The target is a DUF4367 domain-containing protein from Halobacillus: MKKLLFIIALPMVLFGCNSQDGLQGFDSKELNQKLGDVSFQPKLPTELPFEVKQADFSQPPEVQQSVNTLNFDFYGEGKEHLSLLTVNGGEVSSTSEEEYQDVEIGSVSGAYFAHDSGDQTLRWKEEDIHYVLKFMGDQSETDVSKEDLIKTAEAFE

The starting design is a 93-residue minibinder: QELLKNATVYFSADPPSEEGLKILERAILGIEKEEREKFLKRLRELLEQFRKGEITIDELHDFILDFFKQYPDIEVFIFGNPNVLVLQIQNYQ

The predicted pose of the binder on its target:
Amino acid sequence: MKKLLFIIALPMVLFGCNSQDGLQGFDSKELNQKLGDVSFQPKLPTELPFEVKQADFSQPPEVQQSVNTLNFDFYGEGKEHLSLLTVNGGEVSSTSEEEYQDVEIGSVSGAYFAHDSGDQTLRWKEEDIHYVLKFMGDQSETDVSKEDLIKTAEAFE
Amino acid sequence: QELLKNATVYFSADPPSEEGLKILERAILGIEKEEREKFLKRLRELLEQFRKGEITIDELHDFILDFFKQYPDIEVFIFGNPNVLVLQIQNYQ
């Protein structure tokens, strides 16, 4: 009788919070619908290192919209806050540029900086869009690693 | 008046919005008052020179960069096009 092999051992029961990499799934459909008439369409995260309670976006005042930027904010229930700045074209620099270390985000080169406050920034450019992703870690109940932030950026679609 | 943790302000060749300058002032409240006031006064002068074509957007960019490099608890992202300078200010305090 050989029979019982099918166990099973695969209880790897994956819950709704189970991406393969420990991130939480995020349904960006409502956010994409709100972007329907904005000036450009950046990639958005499909996974985040916490469960999203609220997602908002903002853009420049109408008189300044020649600068193609979109800002996004993702909030969790434990004071988690992920901020995303997207800039279509041009150049973006930081007054802390020398603090950034080179990293790889899938096949794309990026730069990473962790401030002593617990705030972290990941930057990259893809298809002429600049992405500046910030985790506001100073009051967050969730710890987010450098690797979690990189995996989040790899999950942009 | 409370320190803004994150703010975005826009400056163009058109007269700058006083709203933008007030937001910037709130975003740099962590800087000592005398230095903050001196910076804002100089920035207004340089914005006027930029509007008149007396300095380039790169010169305005460099002034802002050089000023904020001395404040490691403030990061400023600087971007824009030839006619609009955009600052996103992050306070790490």

The binder's second strand pairs with the target's backbone at Ser93 and Thr95, and its third helix leans on that threonine. Side chains from its second and third strands cover the target's sheet, where hydrophobic Leu85, Val87, Val92 and Val132 lie near polar Ser94, Tyr100 and Lys134. All structures and outcomes here are in silico predictions, with binding judged from a model's score for the interface and never measured. Each mutant is compared with the reference, the best design so far, which at first is the starting design.

The first mutant changes glutamate 75 to aspartate and phenylalanine 77 to isoleucine, both in the binder's second strand, and the predicted effect is neutral. Glu75 hydrogen-bonds to the target's Ser94 and Tyr100 and forms a salt bridge with its Lys134. The shorter Asp75 keeps those hydrogen bonds and adds one to target Ser96, but loses the bridge, while Ile77 only grazes the surface that Phe77 covers. The contacts do not explain why these losses cost so little, and the reference stays.

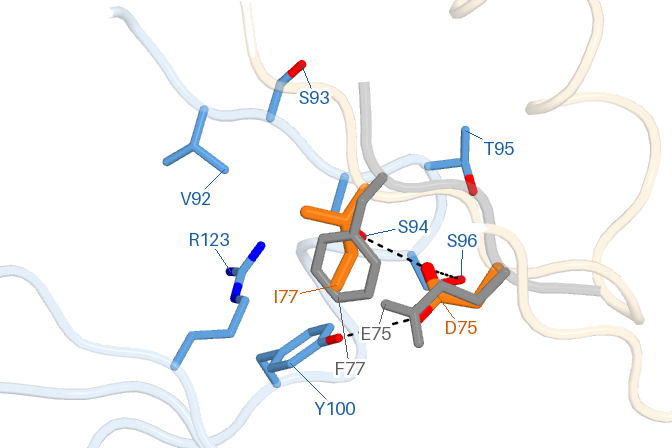
Glutamate 75 to aspartate and phenylalanine 77 to isoleucine, with old side chains in gray, new ones in orange and target residues, including Ser94, Ser96, Tyr100 and Arg123, in blue. Dashes in these pictures mark polar contacts in a single prediction; some don't hold up in repeat predictions, and the text doesn't count them.

Changing glutamate 75 to leucine, with valine 84 to tyrosine in the third strand, gives a far poorer predicted binder. It cannot be placed reliably on the target, so there are no new contacts to read. Leucine can make none of the glutamate's polar bonds, a plausible cause, though the bulky tyrosine may also fit badly where valine touches target Val67.

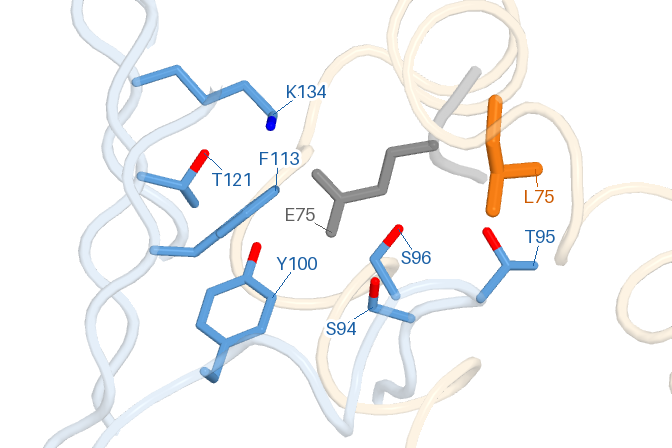
Glutamate 75 to leucine, laid onto the reference's pose near target Ser94, Tyr100 and Lys134.

With glutamate 75 to glutamine and isoleucine 78 to asparagine, the mutant is inferior by the score. The neutral Gln75 hydrogen-bonds to target Tyr100 and Thr121 but cannot form a salt bridge. Asn78 preserves the second strand's backbone bond to target Ser93, yet the binder shifts, and its Phe77 comes away from the target's Arg123 and Lys134. Either mutation could be responsible.

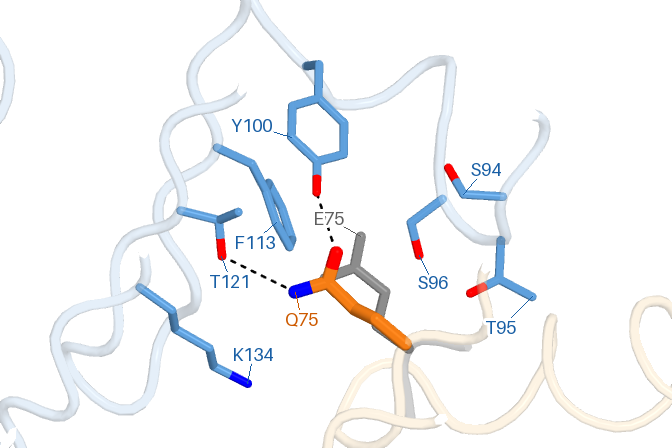
Glutamate 75 to glutamine, with target Ser94, Tyr100, Thr121 and Lys134.

The predicted effect of glutamate 75 to lysine, together with tyrosine 92 to phenylalanine in the binder's terminal loop, is negative. Lys75 finds a salt bridge with target Glu99 but gives up the bonds to target Ser94, Tyr100 and Lys134. Phe92 still rests against the target's Phe113, His115 and Asp119, but has no hydroxyl to offer Lys134. That lysine thus loses polar partners from both positions, which may account for the decline.

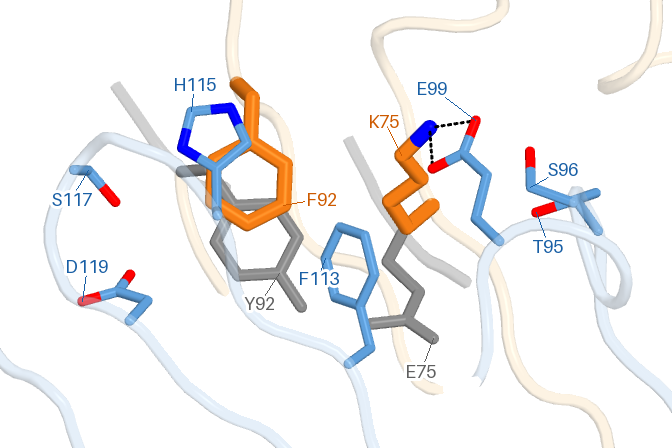
Glutamate 75 to lysine and tyrosine 92 to phenylalanine, near target Glu99, Phe113, His115 and Asp119.

Glutamate 75 to aspartate on its own is far inferior by the score. Asp75 hydrogen-bonds to the target's Thr95, Ser96 and Tyr100, while target Lys134 loses both its salt bridge and its packing with binder Gln90. That cannot be the whole explanation, since the first mutant shares those losses and holds level. The cost of the shorter acid seems to depend on its neighbours.

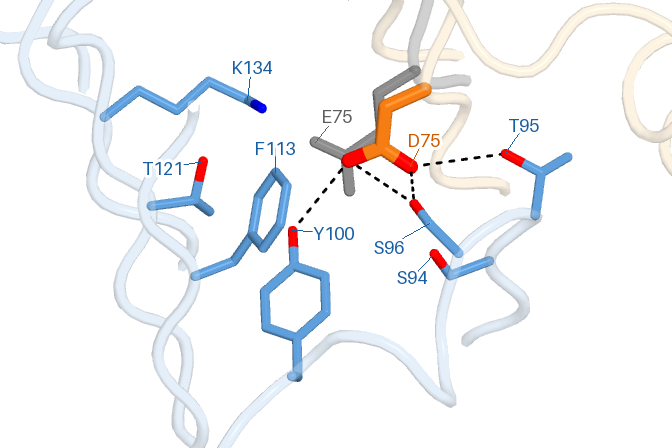
Glutamate 75 to aspartate, shown with target Thr95, Ser96, Tyr100 and Lys134.

Valine 84 to isoleucine leaves predicted binding about unchanged, and is not kept. The valine's packing against target Val67 gives way to a glancing contact with Asn68, and binder Gln90 gains a hydrogen bond to target Asp119. This part of the third strand seems to tolerate a small hydrophobic change.

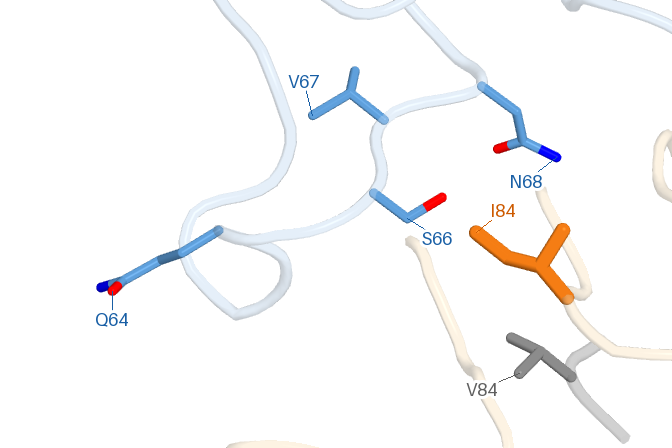
Valine 84 to isoleucine, beside target Gln64, Ser66, Val67 and Asn68.

Leucine 65 to phenylalanine in the third helix, combined with glutamate 75 to leucine, has a strongly negative predicted effect. In the reference, Leu65 lies on target Thr95, but the mutant has no dependable docked position. Both mutants carrying Leu75 behave this way, which suggests that a greasy side chain is unwelcome among the target's hydroxyls, although neither isolates it.

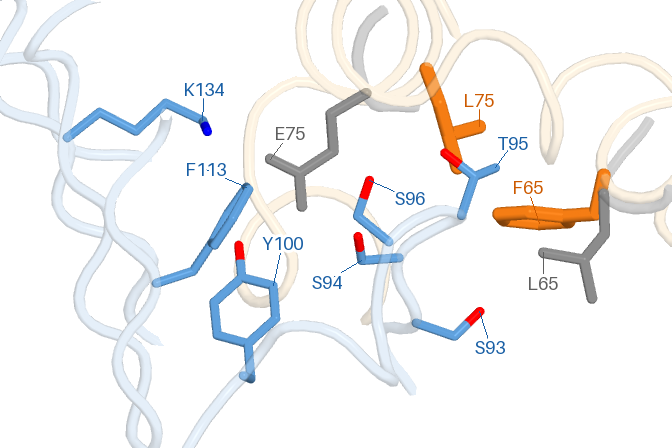
Leucine 65 to phenylalanine and glutamate 75 to leucine, superimposed on the reference's pose with target Ser94, Thr95, Tyr100 and Lys134.

Mutating lysine 5 to tyrosine, in a loop near the binder's amino terminus, and glutamate 75 to tryptophan makes a much poorer predicted binder. Again the complex is too uncertain to interpret. Tyrosine cannot reproduce the salt bridges from Lys5 to target Asp119 and Asp138, nor tryptophan the one to target Lys134, so lost charge pairing at either site may contribute.

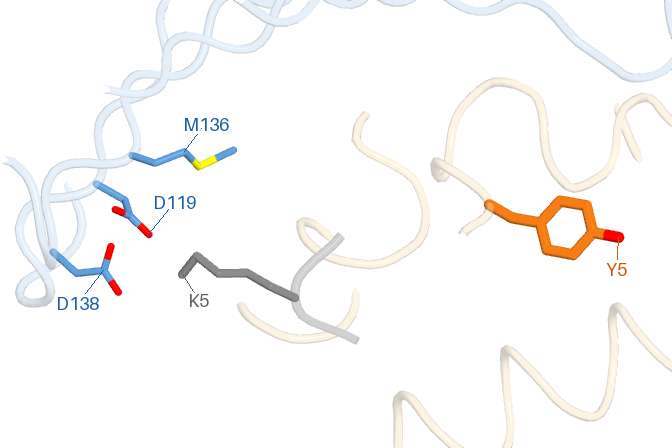
Lysine 5 to tyrosine, laid onto the reference's pose beside target Asp119, Met136 and Asp138.

The mutant with glutamate 75 to aspartate and, in the third strand, glutamine 88 to aspartate is superior by the score. Asp75 hydrogen-bonds to target Ser96 and Tyr100 and no longer reaches Lys134. Asp88 keeps the glutamine's contact with target Leu85 and takes over the salt bridge to that lysine. Since Asp75 alone fares far worse, Asp88 makes the difference in this background, probably by supplying the countercharge from another strand. Both mutations pass into the new reference.

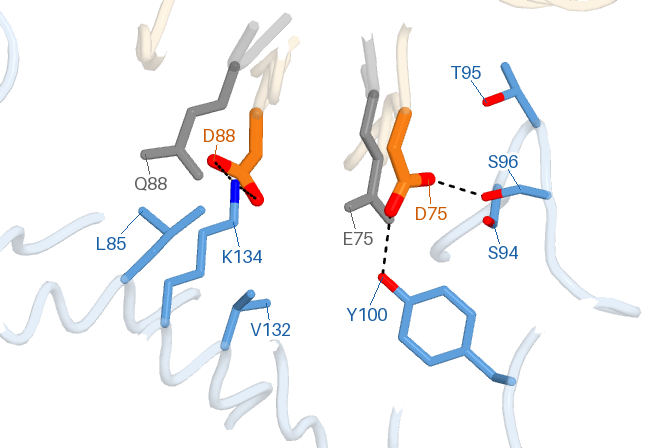
Glutamate 75 to aspartate and glutamine 88 to aspartate, with target Leu85, Ser96, Tyr100 and Lys134.

Asparagine 6 to threonine, in the first strand, has a negative predicted effect. Both side chains lie against target Met136. Elsewhere, binder His61 loses its hydrogen bond to target Ser93 and binder Leu65 gains contact with target Ser94, but nothing at the mutated site explains the drop.

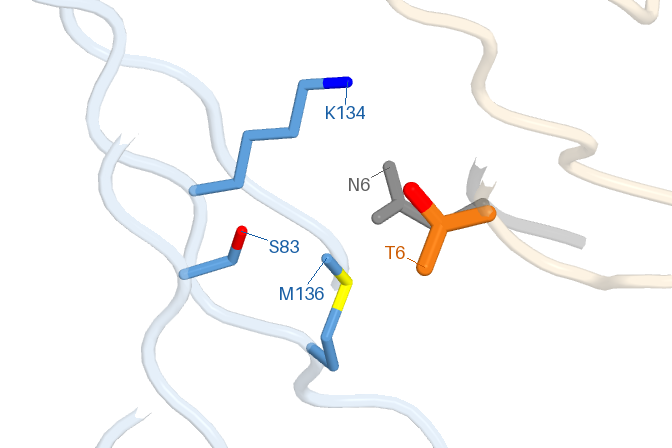
Asparagine 6 to threonine, near target Ser83, Lys134 and Met136.

Changing phenylalanine 77 to tyrosine and isoleucine 89 to tyrosine produces a far poorer predicted binder. Tyr77 retains the phenylalanine's contacts with target Ser94, Arg123 and Val132 but loses Val92 and Tyr100, and binder Val76 stops packing against target Thr95. Position 89, in the third strand, only brushes target Lys134 with either residue. The added hydroxyl at 77 may be hard to accommodate, or the large ring at 89 may disturb the binder's own fold.

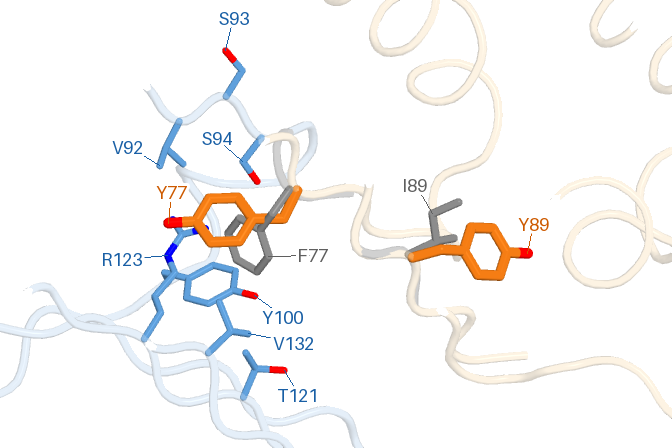
Phenylalanine 77 to tyrosine and isoleucine 89 to tyrosine, shown with target Val92, Ser94, Tyr100, Arg123 and Val132.

Leucine 65 to glutamate plus aspartate 75 to threonine is much inferior by the score. Glu65 hardly reaches target Thr95, against which the leucine sits, and Thr75 loses the aspartate's hydrogen bonds to target Ser96 and Tyr100. The binder moves, and its Thr8 and Tyr10 let go of target Asn71. Loosening two holds on the same target loop probably unsettles the wider interface.

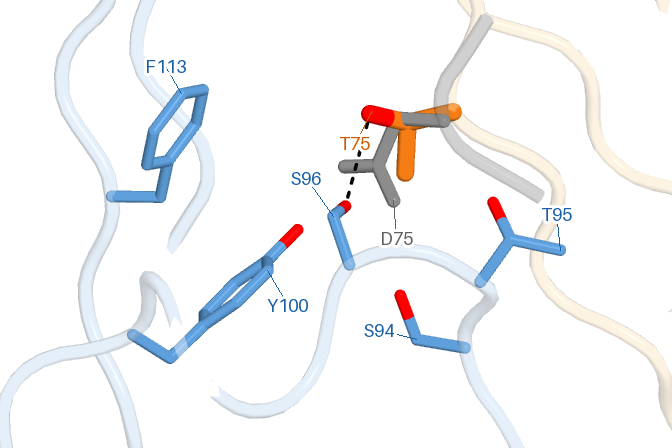
Aspartate 75 to threonine, beside target Thr95, Ser96 and Tyr100.

For isoleucine 78 to glutamine, the predicted effect is strongly negative. The backbone bond to target Ser93 survives, but the binder is displaced, separating its Lys5, His61 and Phe77 from the target's Asp138, Ser93 and Tyr100, respectively. Because Ile78 meets the target through its main chain, its side chain likely matters indirectly. A branched hydrophobic residue favours strand geometry and may brace this strand against the binder's core.

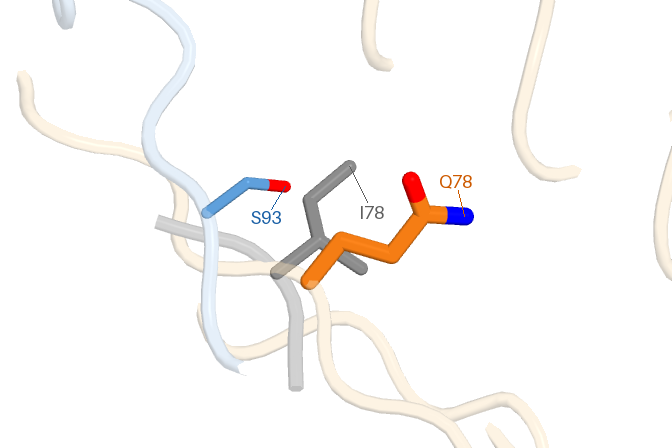
Isoleucine 78 to glutamine, next to target Ser93.

Isoleucine 78 to asparagine alongside phenylalanine 79 to asparagine is also far inferior by the score. Phe79 spreads over the target's Leu85, Val87, Val92, His130 and Val132, whereas Asn79 keeps only Val87 and adds a hydrogen bond to target Thr69. Asn78 holds its backbone bond, but the binder shifts. A small amide seems poor cover for this hydrophobic patch, though losing Ile78 could itself explain much of the result.

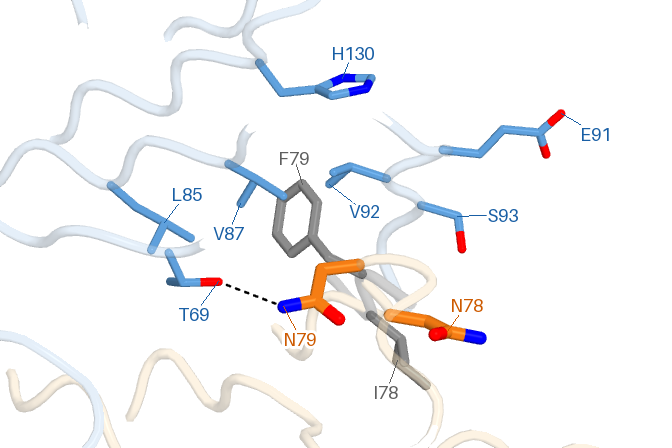
Isoleucine 78 to asparagine and phenylalanine 79 to asparagine, with target Thr69, Leu85, Val87, Val92 and Ser93.

Glycine 80 to lysine, in the second strand, yields a better predicted binder. The glycine already pairs backbone to backbone with target Glu91, and the lysine keeps that bond while adding a salt bridge to the same residue. Next door, binder Asn81 gains a hydrogen bond to the backbone of target Gly90. The complementary charge appears to fasten this end of the strand pairing, and Lys80 joins the reference.

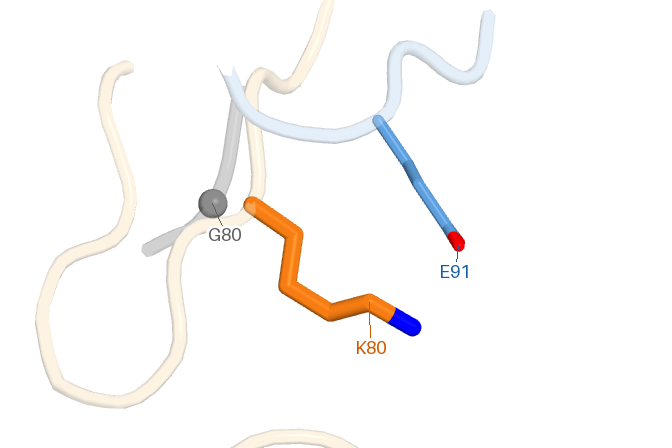
Glycine 80 to lysine, next to target Glu91.

With leucine 65 to phenylalanine and phenylalanine 77 to leucine, the predicted effect is positive. The larger Phe65 covers target Ser94 as well as Ser93 and Thr95, while Leu77 gives up target Tyr100 but holds Val92, Ser94, Arg123 and Val132. The binder's Glu19 and Ile23 now reach target Pro61 and its Lys69 bonds to the backbone of target Thr95, although its Tyr10 loses target Thr69 and Asn71. Moving bulk from strand to helix may let the binder seat better, but neither mutation can take the credit alone. Both are kept.

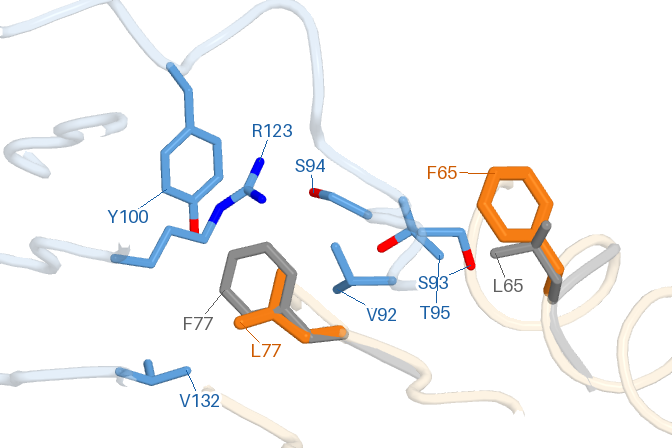
Leucine 65 to phenylalanine and phenylalanine 77 to leucine, near target Val92, Ser94, Thr95, Arg123 and Val132.

This mutant is the best overall, a far better predicted binder than the start, and carries Phe65, Asp75, Leu77, Lys80 and Asp88: QELLKNATVYFSADPPSEEGLKILERAILGIEKEEREKFLKRLRELLEQFRKGEITIDELHDFIFDFFKQYPDIDVLIFKNPNVLVLDIQNYQ

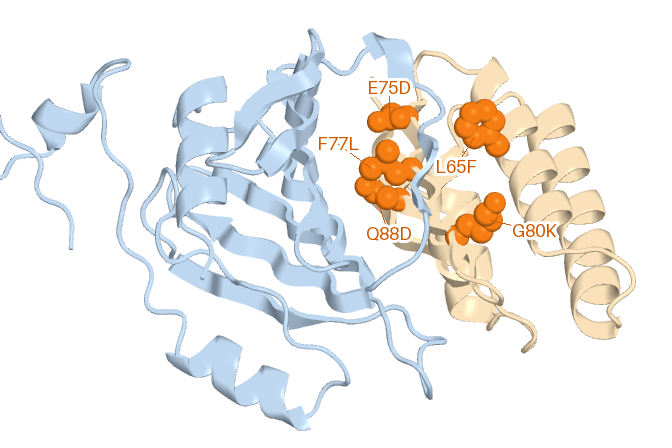
The whole final complex, with the target in pale blue, the binder in pale orange and the side chains that differ from the start as orange spheres.

For this target, the predictions favour a binder strand that pairs with the backbone of Glu91, Ser93 and Thr95, here through binder positions 80, 78 and 76. Along it they favour isoleucine at 78, a hydrocarbon side chain such as leucine or phenylalanine at 77, and phenylalanine at 79 over the target's hydrophobic patch. A hydrophobic residue at binder position 65 covers the paired segment from the helix.

Around that centre, they favour matched charges: binder Lys80 against target Glu91, binder Lys5 near target Asp119 and Asp138, and an acid within reach of target Lys134. The preferred arrangement puts that acid at binder position 88, leaving aspartate at 75 to hydrogen-bond with target Tyr100 and a nearby serine. They disfavour a polar amide at 78 and, on the evidence of paired mutations only, hydrophobic or positive residues at 75, an acid at 65, tyrosine at 77 and a small polar residue at 79.